Mutating a minibinder against a Chloroflexota 3'-5' exonuclease

The starting design is a helical minibinder of 64 residues that lays its second helix against a 3'-5' exonuclease from a Chloroflexota bacterium. All structures and binding effects here are computed rather than measured, and may be mistaken.

Target sequence: MRRSQGRETAKMKAKEIIGRNPLYLDTETTGTGRLDEVIDLAVINSDGTVLFDSLVKPTIPIPAGATRVHQLDDAMVSRASEFDEIYEGLTNLLRSRVVAIFNAEFDVRLLRQSAMKHNLGWQPSVFETVCVMNLYAQYYGEWSDYHQSYTWQSLEKARRQLGINLPNTHRALDDALLAREVLHRMAA

Starting binder: MERVRALIEYLEYLLRRVRNEEERQKLIEYLYKLEKSIKKGDLDYLYEVADEATEYFVYGGYKQ

Predicted starting complex, target first:
Amino acid sequence: MRRSQGRETAKMKAKEIIGRNPLYLDTETTGTGRLDEVIDLAVINSDGTVLFDSLVKPTIPIPAGATRVHQLDDAMVSRASEFDEIYEGLTNLLRSRVVAIFNAEFDVRLLRQSAMKHNLGWQPSVFETVCVMNLYAQYYGEWSDYHQSYTWQSLEKARRQLGINLPNTHRALDDALLAREVLHRMAA
Amino acid sequence: MERVRALIEYLEYLLRRVRNEEERQKLIEYLYKLEKSIKKGDLDYLYEVADEATEYFVYGGYKQ
Repeated sequence: MRRSQGRETAKMKAKEIIGRNPLYLDTETTGTGRLDEVIDLAVINSDGTVLFDSLVKPTIPIPAGATRVHQLDDAMVSRASEFDEIYEGLTNLLRSRVVAIFNAEFDVRLLRQSAMKHNLGWQPSVFETVCVMNLYAQYYGEWSDYHQSYTWQSLEKARRQLGINLPNTHRALDDALLAREVLHRMAA
Repeated sequence: MERVRALIEYLEYLLRRVRNEEERQKLIEYLYKLEKSIKKGDLDYLYEVADEATEYFVYGGYKQ
């Protein structure tokens, strides 16, 4: 596999995506399962400005197992808005936009699950997603003959590989900003 | 990656059946760590977390 061909294709895709003025989104959650909910949510505008950055109070307790990873607990979210209170504003913000997310499948599923806990739909908030992780794997260009695909690279590894000097915290905002920077570096 | 996906599915199966609260929290922690490894770690760290989980939940002292 030719690294330079794959990188050039990924660069062109990144430029195309950026030209569509995408939003950037990231979350933290109560867990990874089908009954879990969003507890931290950030949305970044295409120009890097913060459009939404808030903790979200879930309908279930935050398990200690999740807290040991992201450092968020029930006390920290106790006075935050619940998902139904942010739902209309969030869906209006995302409607008809391209939303770039590092690992899009996970975050989209958790957003839908949070809406379902409040008997809310996700249909009015139809938006197109782009998975930055998949694009970066192609950009980095490490091919696996065994898997017949580009080797997956984590967000933290992308940060180091690209020399990005953004803070790494336990909040969705920082991961969303980092995903944006990764996409822009691929387009440079 | 197929190994990691298979592990995640197995841990999710255990999570649906677990009765012991400490084991429940360990399952939740490892499932979350595996997801975060995509964003915060490299492949070496991801497989280190997966190896730890496999050793405990598949071959070690896990009790439902």

Along that helix, binder Gln25, Ile28 and Glu29 meet the target stretch from Pro63 to Arg68, and binder Tyr32 lies against target Gly31, Thr32, Val69 and His70. Further on, binder Lys36, Lys39 and Lys40 pair with acidic target side chains. Each mutant is made from, and compared with, the best design so far, called the parent.

Problem: In Y32Q+D42Q, the outgoing binder Tyr32 hydrogen-bonds to target Glu28 and the Thr29 backbone, and binder Asp42 rests on target Lys157. Does predicted binding survive intact?

Solution: No, it weakens sharply, and the parent stays. The mutant has no reliable modelled placement. Glutamine may fail to fill the aromatic ring's space, but the two mutations cannot be judged separately.

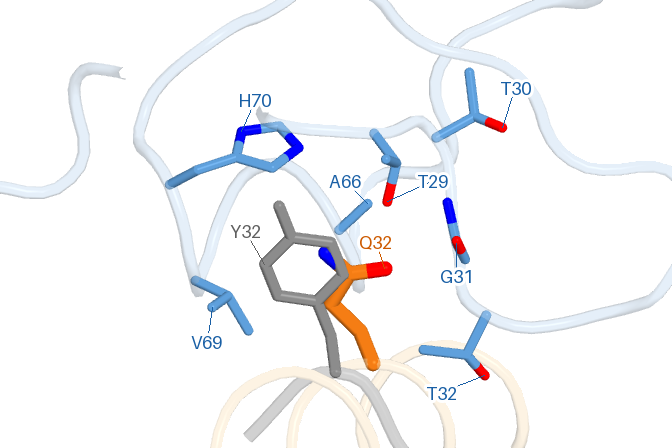
Y32Q, with the old side chain gray, the new one orange, and target residues including Thr29, Thr32, Val69 and His70 blue. Throughout, dashed lines are the polar contacts of just the one model drawn; the text follows the consensus of the predictions, so the two can differ.

Problem: K26R+E35M replaces binder Lys26, which grazes target Arg68, and binder Glu35, which lies against target Thr32 and Phe106. Describe the predicted binding consequence.

Solution: Improvement. It is large, and this mutant becomes the parent. Both new side chains keep the old partners, while binder Asp42 shifts to target Ser154 and binder Asp44 gains a salt bridge to target Lys157. An uncharged residue plausibly suits the target's Phe106 ring better, though Arg26 may contribute.

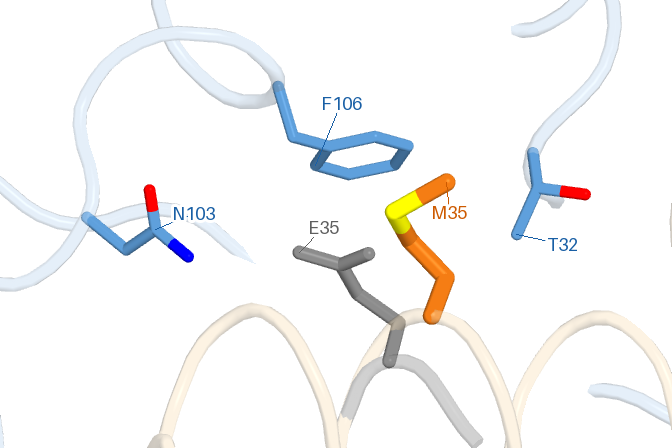
E35M beside target Thr32, Asn103 and Phe106.

Problem: L27I changes binder Leu27, a second-helix residue with no lasting target contact. Does it show enhanced predicted affinity over the parent?

Solution: Yes, enhanced, and it is carried forward. Ile27 also makes no lasting contact, but binder Tyr32 now reaches target Ala66. The branched side chain may subtly adjust how the helix sits.

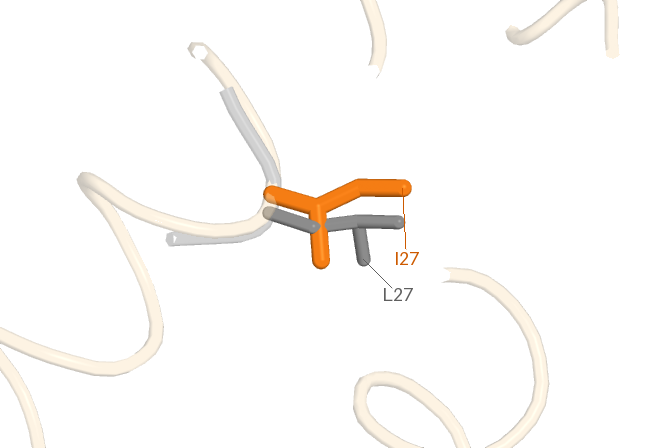
L27I, with no target residue near enough to draw.

Problem: K39N+V58I changes binder Lys39, which forms salt bridges with target Asp26 and Asp107 and hydrogen-bonds to the Thr27 backbone, and binder Val58, outside the interface in the third helix. Before I order it, is it expected to hurt binding?

Solution: Yes, predicted binding suffers badly, so the parent stays. Asn39 trades the lysine's bonds for contact with target Phe106, and binder Lys40 picks up a salt bridge to target Asp26. These contacts do not settle which mutation causes the decline.

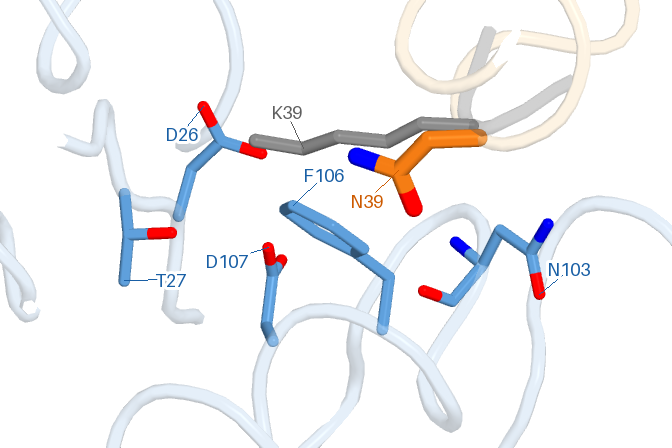
K39N among target Asp26, Thr27, Phe106 and Asp107.

Problem: M35Q+K39N+Y45R replaces binder Met35, against target Thr32 and Phe106, binder Lys39, paired with target Asp26 and Asp107, and binder Tyr45, a third-helix residue without a regular target partner. Could you say whether this is favourable for predicted binding?

Solution: Yes, favourable, and all three mutations enter the parent. Gln35 keeps methionine's partners, Asn39 meets target Phe106, and binder Lys40 again gains target Asp26. Since K39N appears in both a loss and a gain, its companions probably make the difference, although the contacts do not show how.

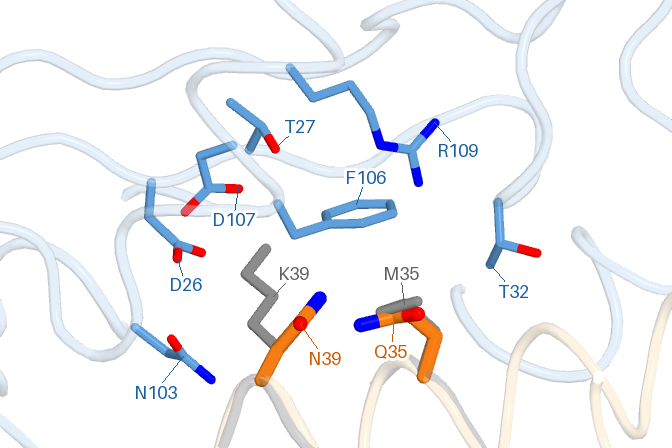
K39N and M35Q near target Asp26, Thr32, Phe106 and Asp107.

Problem: R26Q+E29N+D44P changes binder Arg26, which brushes target Arg68, and binder Glu29 and Asp44, salt-bridged to target Arg68 and Lys157 respectively. State whether it is favourable or unfavourable for predicted binding.

Solution: Strongly unfavourable, and it is dropped. No trustworthy binding arrangement emerges. Removing the salt bridges could be responsible, as could proline's constraint on the third helix.

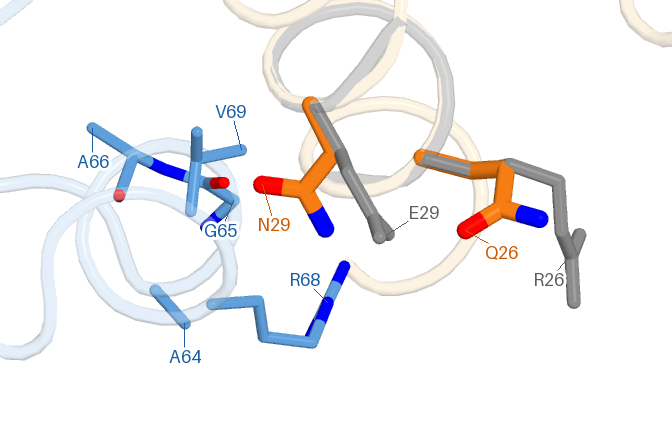
E29N and R26Q, laid onto the parent's pose near target Gly65, Arg68 and Val69.

Problem: K40I replaces binder Lys40, which forms salt bridges with target Asp26 and Asp175 and a backbone hydrogen bond with target Leu155. Does modelled binding survive intact?

Solution: No, it weakens greatly, and lysine stays. Ile40 keeps only the backbone bond, although binder Lys36 now pairs with target Asp175. A hydrocarbon side chain probably leaves this acidic patch poorly compensated.

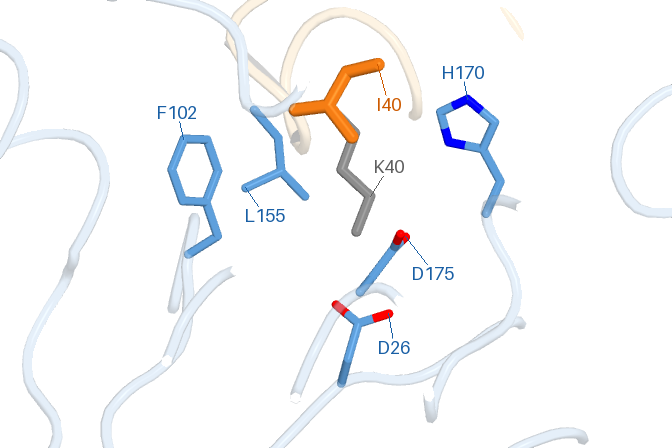
K40I among target Asp26, Phe102, Leu155 and Asp175.

Problem: E29Y+N39Y changes binder Glu29, which touches target Gly65 and pairs with target Arg68, and binder Asn39, which leans on target Phe106. What is the computed effect on binding?

Solution: Decline. It is steep, so the parent remains. The mutant cannot be placed with confidence. The missing charge or crowding by the new rings might explain it.

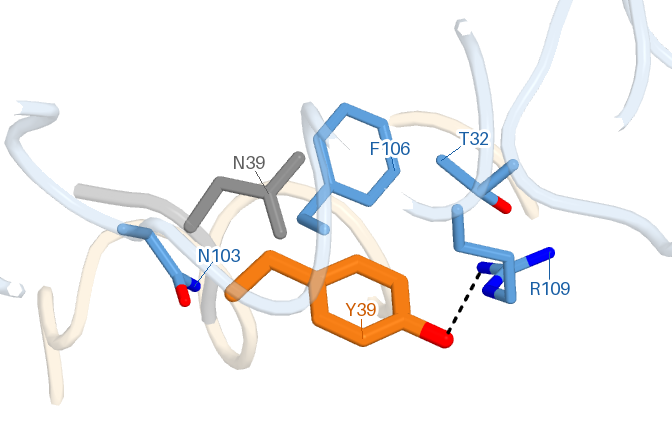
N39Y beside target Thr32, Asn103, Phe106 and Arg109.

Problem: K40S puts a small polar residue in place of binder Lys40, the partner of target Asp26 and Asp175. Is predicted affinity enhanced over the parent?

Solution: No, it is much diminished, and the mutant is set aside. Ser40 retains the backbone bond to target Leu155 without the salt bridges, and binder Tyr32 loses touch with target Thr32. Polarity alone apparently cannot replace lysine's reach and charge.

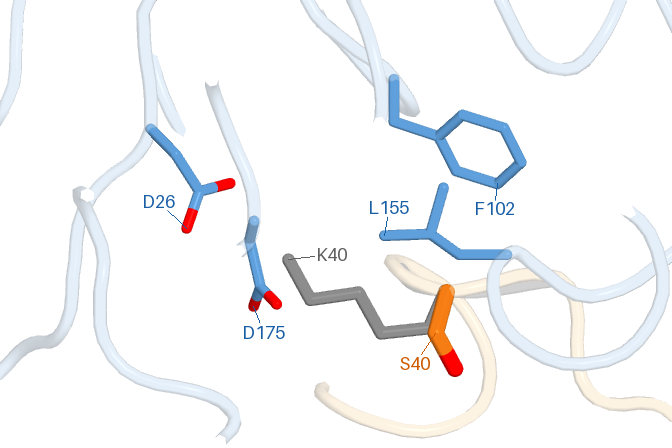
K40S with target Asp26, Phe102, Leu155 and Asp175.

Problem: E29Q+D42Y alters binder Glu29, salt-bridged to target Arg68, and binder Asp42, a loop residue against target Ser154. Before it goes on the order sheet, does it hurt predicted binding?

Solution: Yes, severely, and the parent is kept. Gln29 holds target Arg68 by a hydrogen bond instead, and Tyr42 lies against target Leu155 and Glu156. Among other shifts, binder Asp44 loses its salt bridge to target Lys157. Weaker charge pairing at either site may account for the result.

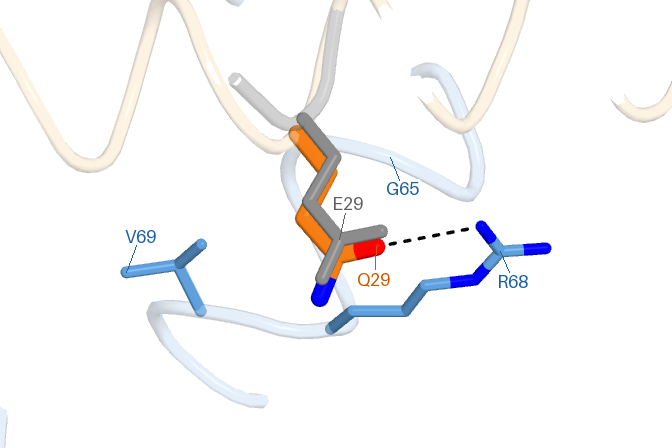
E29Q facing target Gly65, Arg68 and Val69.

Problem: K40D reverses the charge of binder Lys40, which pairs with target Asp26 and Asp175. Sorry to trouble you, but is that predicted to favour binding?

Solution: No, it is highly unfavourable and is discarded. The backbone bond persists and binder Lys36 gains target Asp175, but Asp40 sits close to that same carboxylate. Repulsion likely adds to the cost of the lost salt bridges.

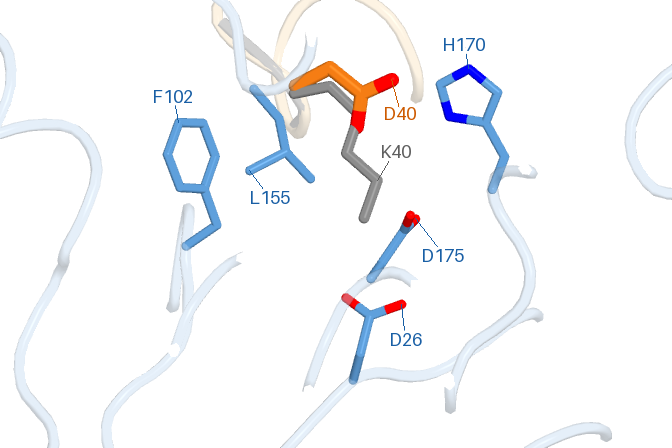
K40D near target Asp26, Leu155, His170 and Asp175.

Problem: Q25W+K36R+G41H changes binder Gln25, hydrogen-bonded to the backbone of target Ala64 and Gly65, binder Lys36, paired with target Glu28, and binder Gly41, whose loop backbone bonds to target Ser154. State whether it is favourable or unfavourable for modelled binding.

Solution: Unfavourable by a wide margin, leaving the parent unchanged. The mutant's position on the target is uncertain. Every replacement is bulkier, so crowding is plausible, but none can be singled out.

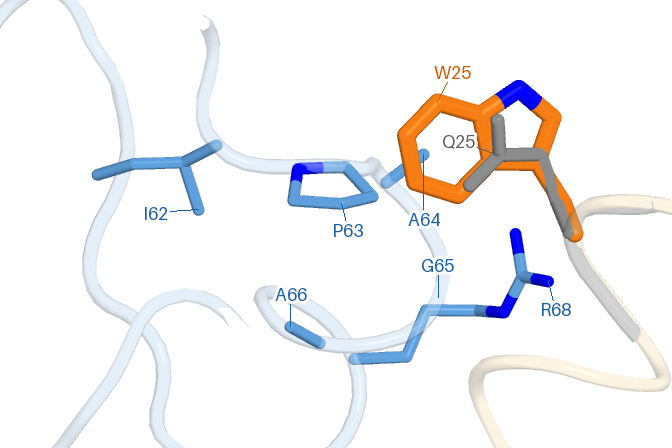
Q25W, overlaid on the parent's pose beside target Pro63, Ala64, Gly65 and Arg68.

Problem: I28L+E29Q+D42L replaces binder Ile28, against target Pro63 and Gly65, binder Glu29, paired with target Arg68, and binder Asp42, against target Ser154. Is binding expected to survive intact?

Solution: No, it is predicted to weaken drastically, and the parent stays. There is no dependable pose to inspect. Glu29 again loses its charge, a possible common cause, though the other mutations may matter too.

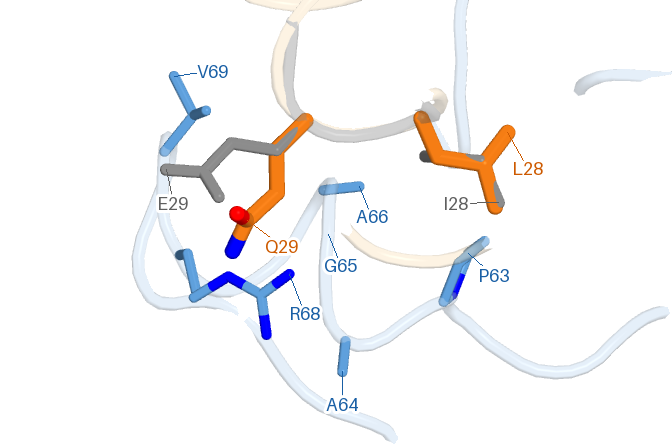
E29Q and I28L, placed on the parent's pose near target Pro63, Gly65 and Arg68.

Problem: Q25Y changes only binder Gln25, whose amide bonds to the backbone of target Ala64 and Gly65. Give the predicted binding consequence.

Solution: Decline. The loss is large, and glutamine stays. Tyr25 rests against target Pro63 and Ala64, but the amide's hydrogen bonds vanish, along with the binder backbone's bond to target Arg68. Ring contact seems a poor substitute for polar bonds at the start of this target helix.

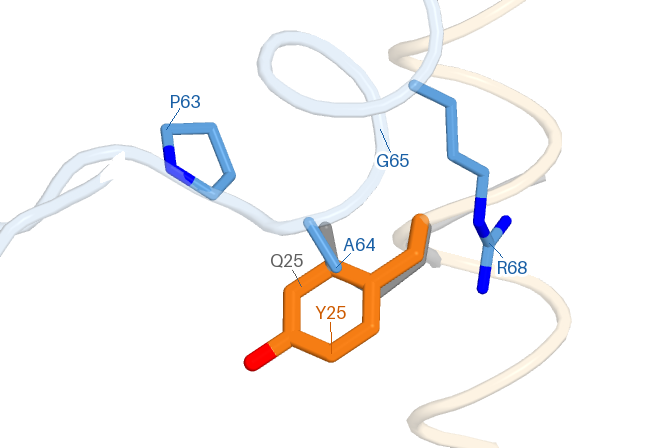
Q25Y beside target Pro63, Ala64, Gly65 and Arg68.

Problem: Q25N+E29Q+N39K changes binder Gln25, bonded to target Ala64 and Gly65, binder Glu29, paired with target Arg68, and binder Asn39, against target Phe106. Does it show enhanced computed affinity over the parent?

Solution: No, diminished, and it is not adopted. Asn25 keeps the bonds to the target backbone, while target Arg68 hydrogen-bonds to Gln29 and pairs with binder Glu22. Lys39 recovers target Asp26 and Asp107, but binder Lys40 loses Asp26. The lysines may compete for that acid, although no mutation is isolated here.

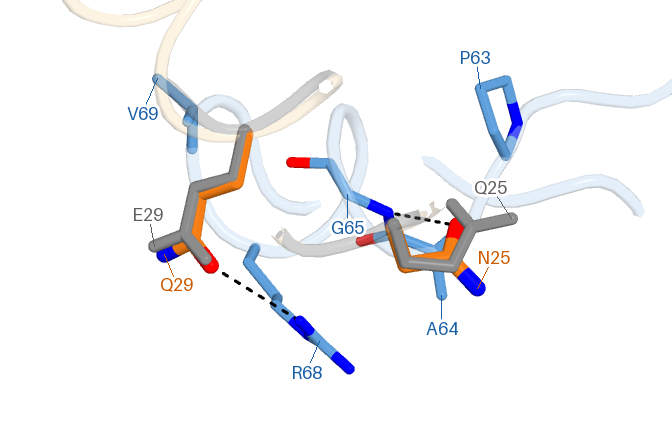
Q25N and E29Q near target Ala64, Gly65 and Arg68.

Problem: Q25D+K40E puts acids in place of binder Gln25, bonded to the backbone of target Ala64 and Gly65, and binder Lys40, paired with target Asp26 and Asp175. Before I order it, is it predicted to hurt binding?

Solution: Yes, modelled binding suffers greatly, and the parent stays. Asp25 still touches target Ala64 but loses the amide's bonds, and Glu40 brings negative charge close to target Asp175. Both probably contribute, given the single mutants at these positions.

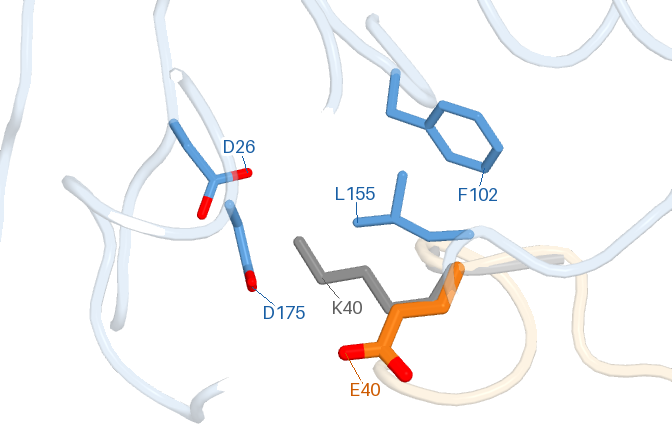
K40E among target Asp26, Phe102, Leu155 and Asp175.

The best design overall carries K26R+L27I+E35Q+K39N+Y45R. It has a confidently modelled interface and is predicted to bind far better than the start.

Final binder: MERVRALIEYLEYLLRRVRNEEERQRIIEYLYKLQKSINKGDLDRLYEVADEATEYFVYGGYKQ

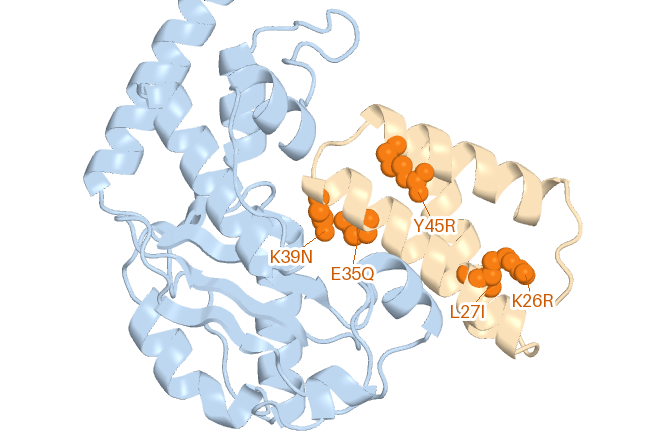
The whole final complex, with the target pale blue, the binder pale orange, and side chains that differ from the start as orange spheres.

The predictions favour a binder whose second helix carries the interface. The clearest preference is for a long, positive side chain at binder position 40, facing target Asp26 and Asp175: hydrophobic, small polar and acidic replacements for lysine all fare far worse. At binder position 25 they favour glutamine, whose amide bonds to the target backbone, over an aromatic ring.

Evidence from combined mutations is less direct. It supports keeping binder Glu29 against target Arg68, binder Tyr32 against target Val69 and His70, and binder Asp44 against target Lys157. Uncharged residues at binder positions 35 and 39 can suit the surface around target Phe106, though Asn39 succeeds only in some company, and binder Ile27 helps without lasting contact. The predictions argue against removing charge at binder positions 29 and 40, adding acids beside the target's acidic patch, and exchanging hydrogen bonds for bulk.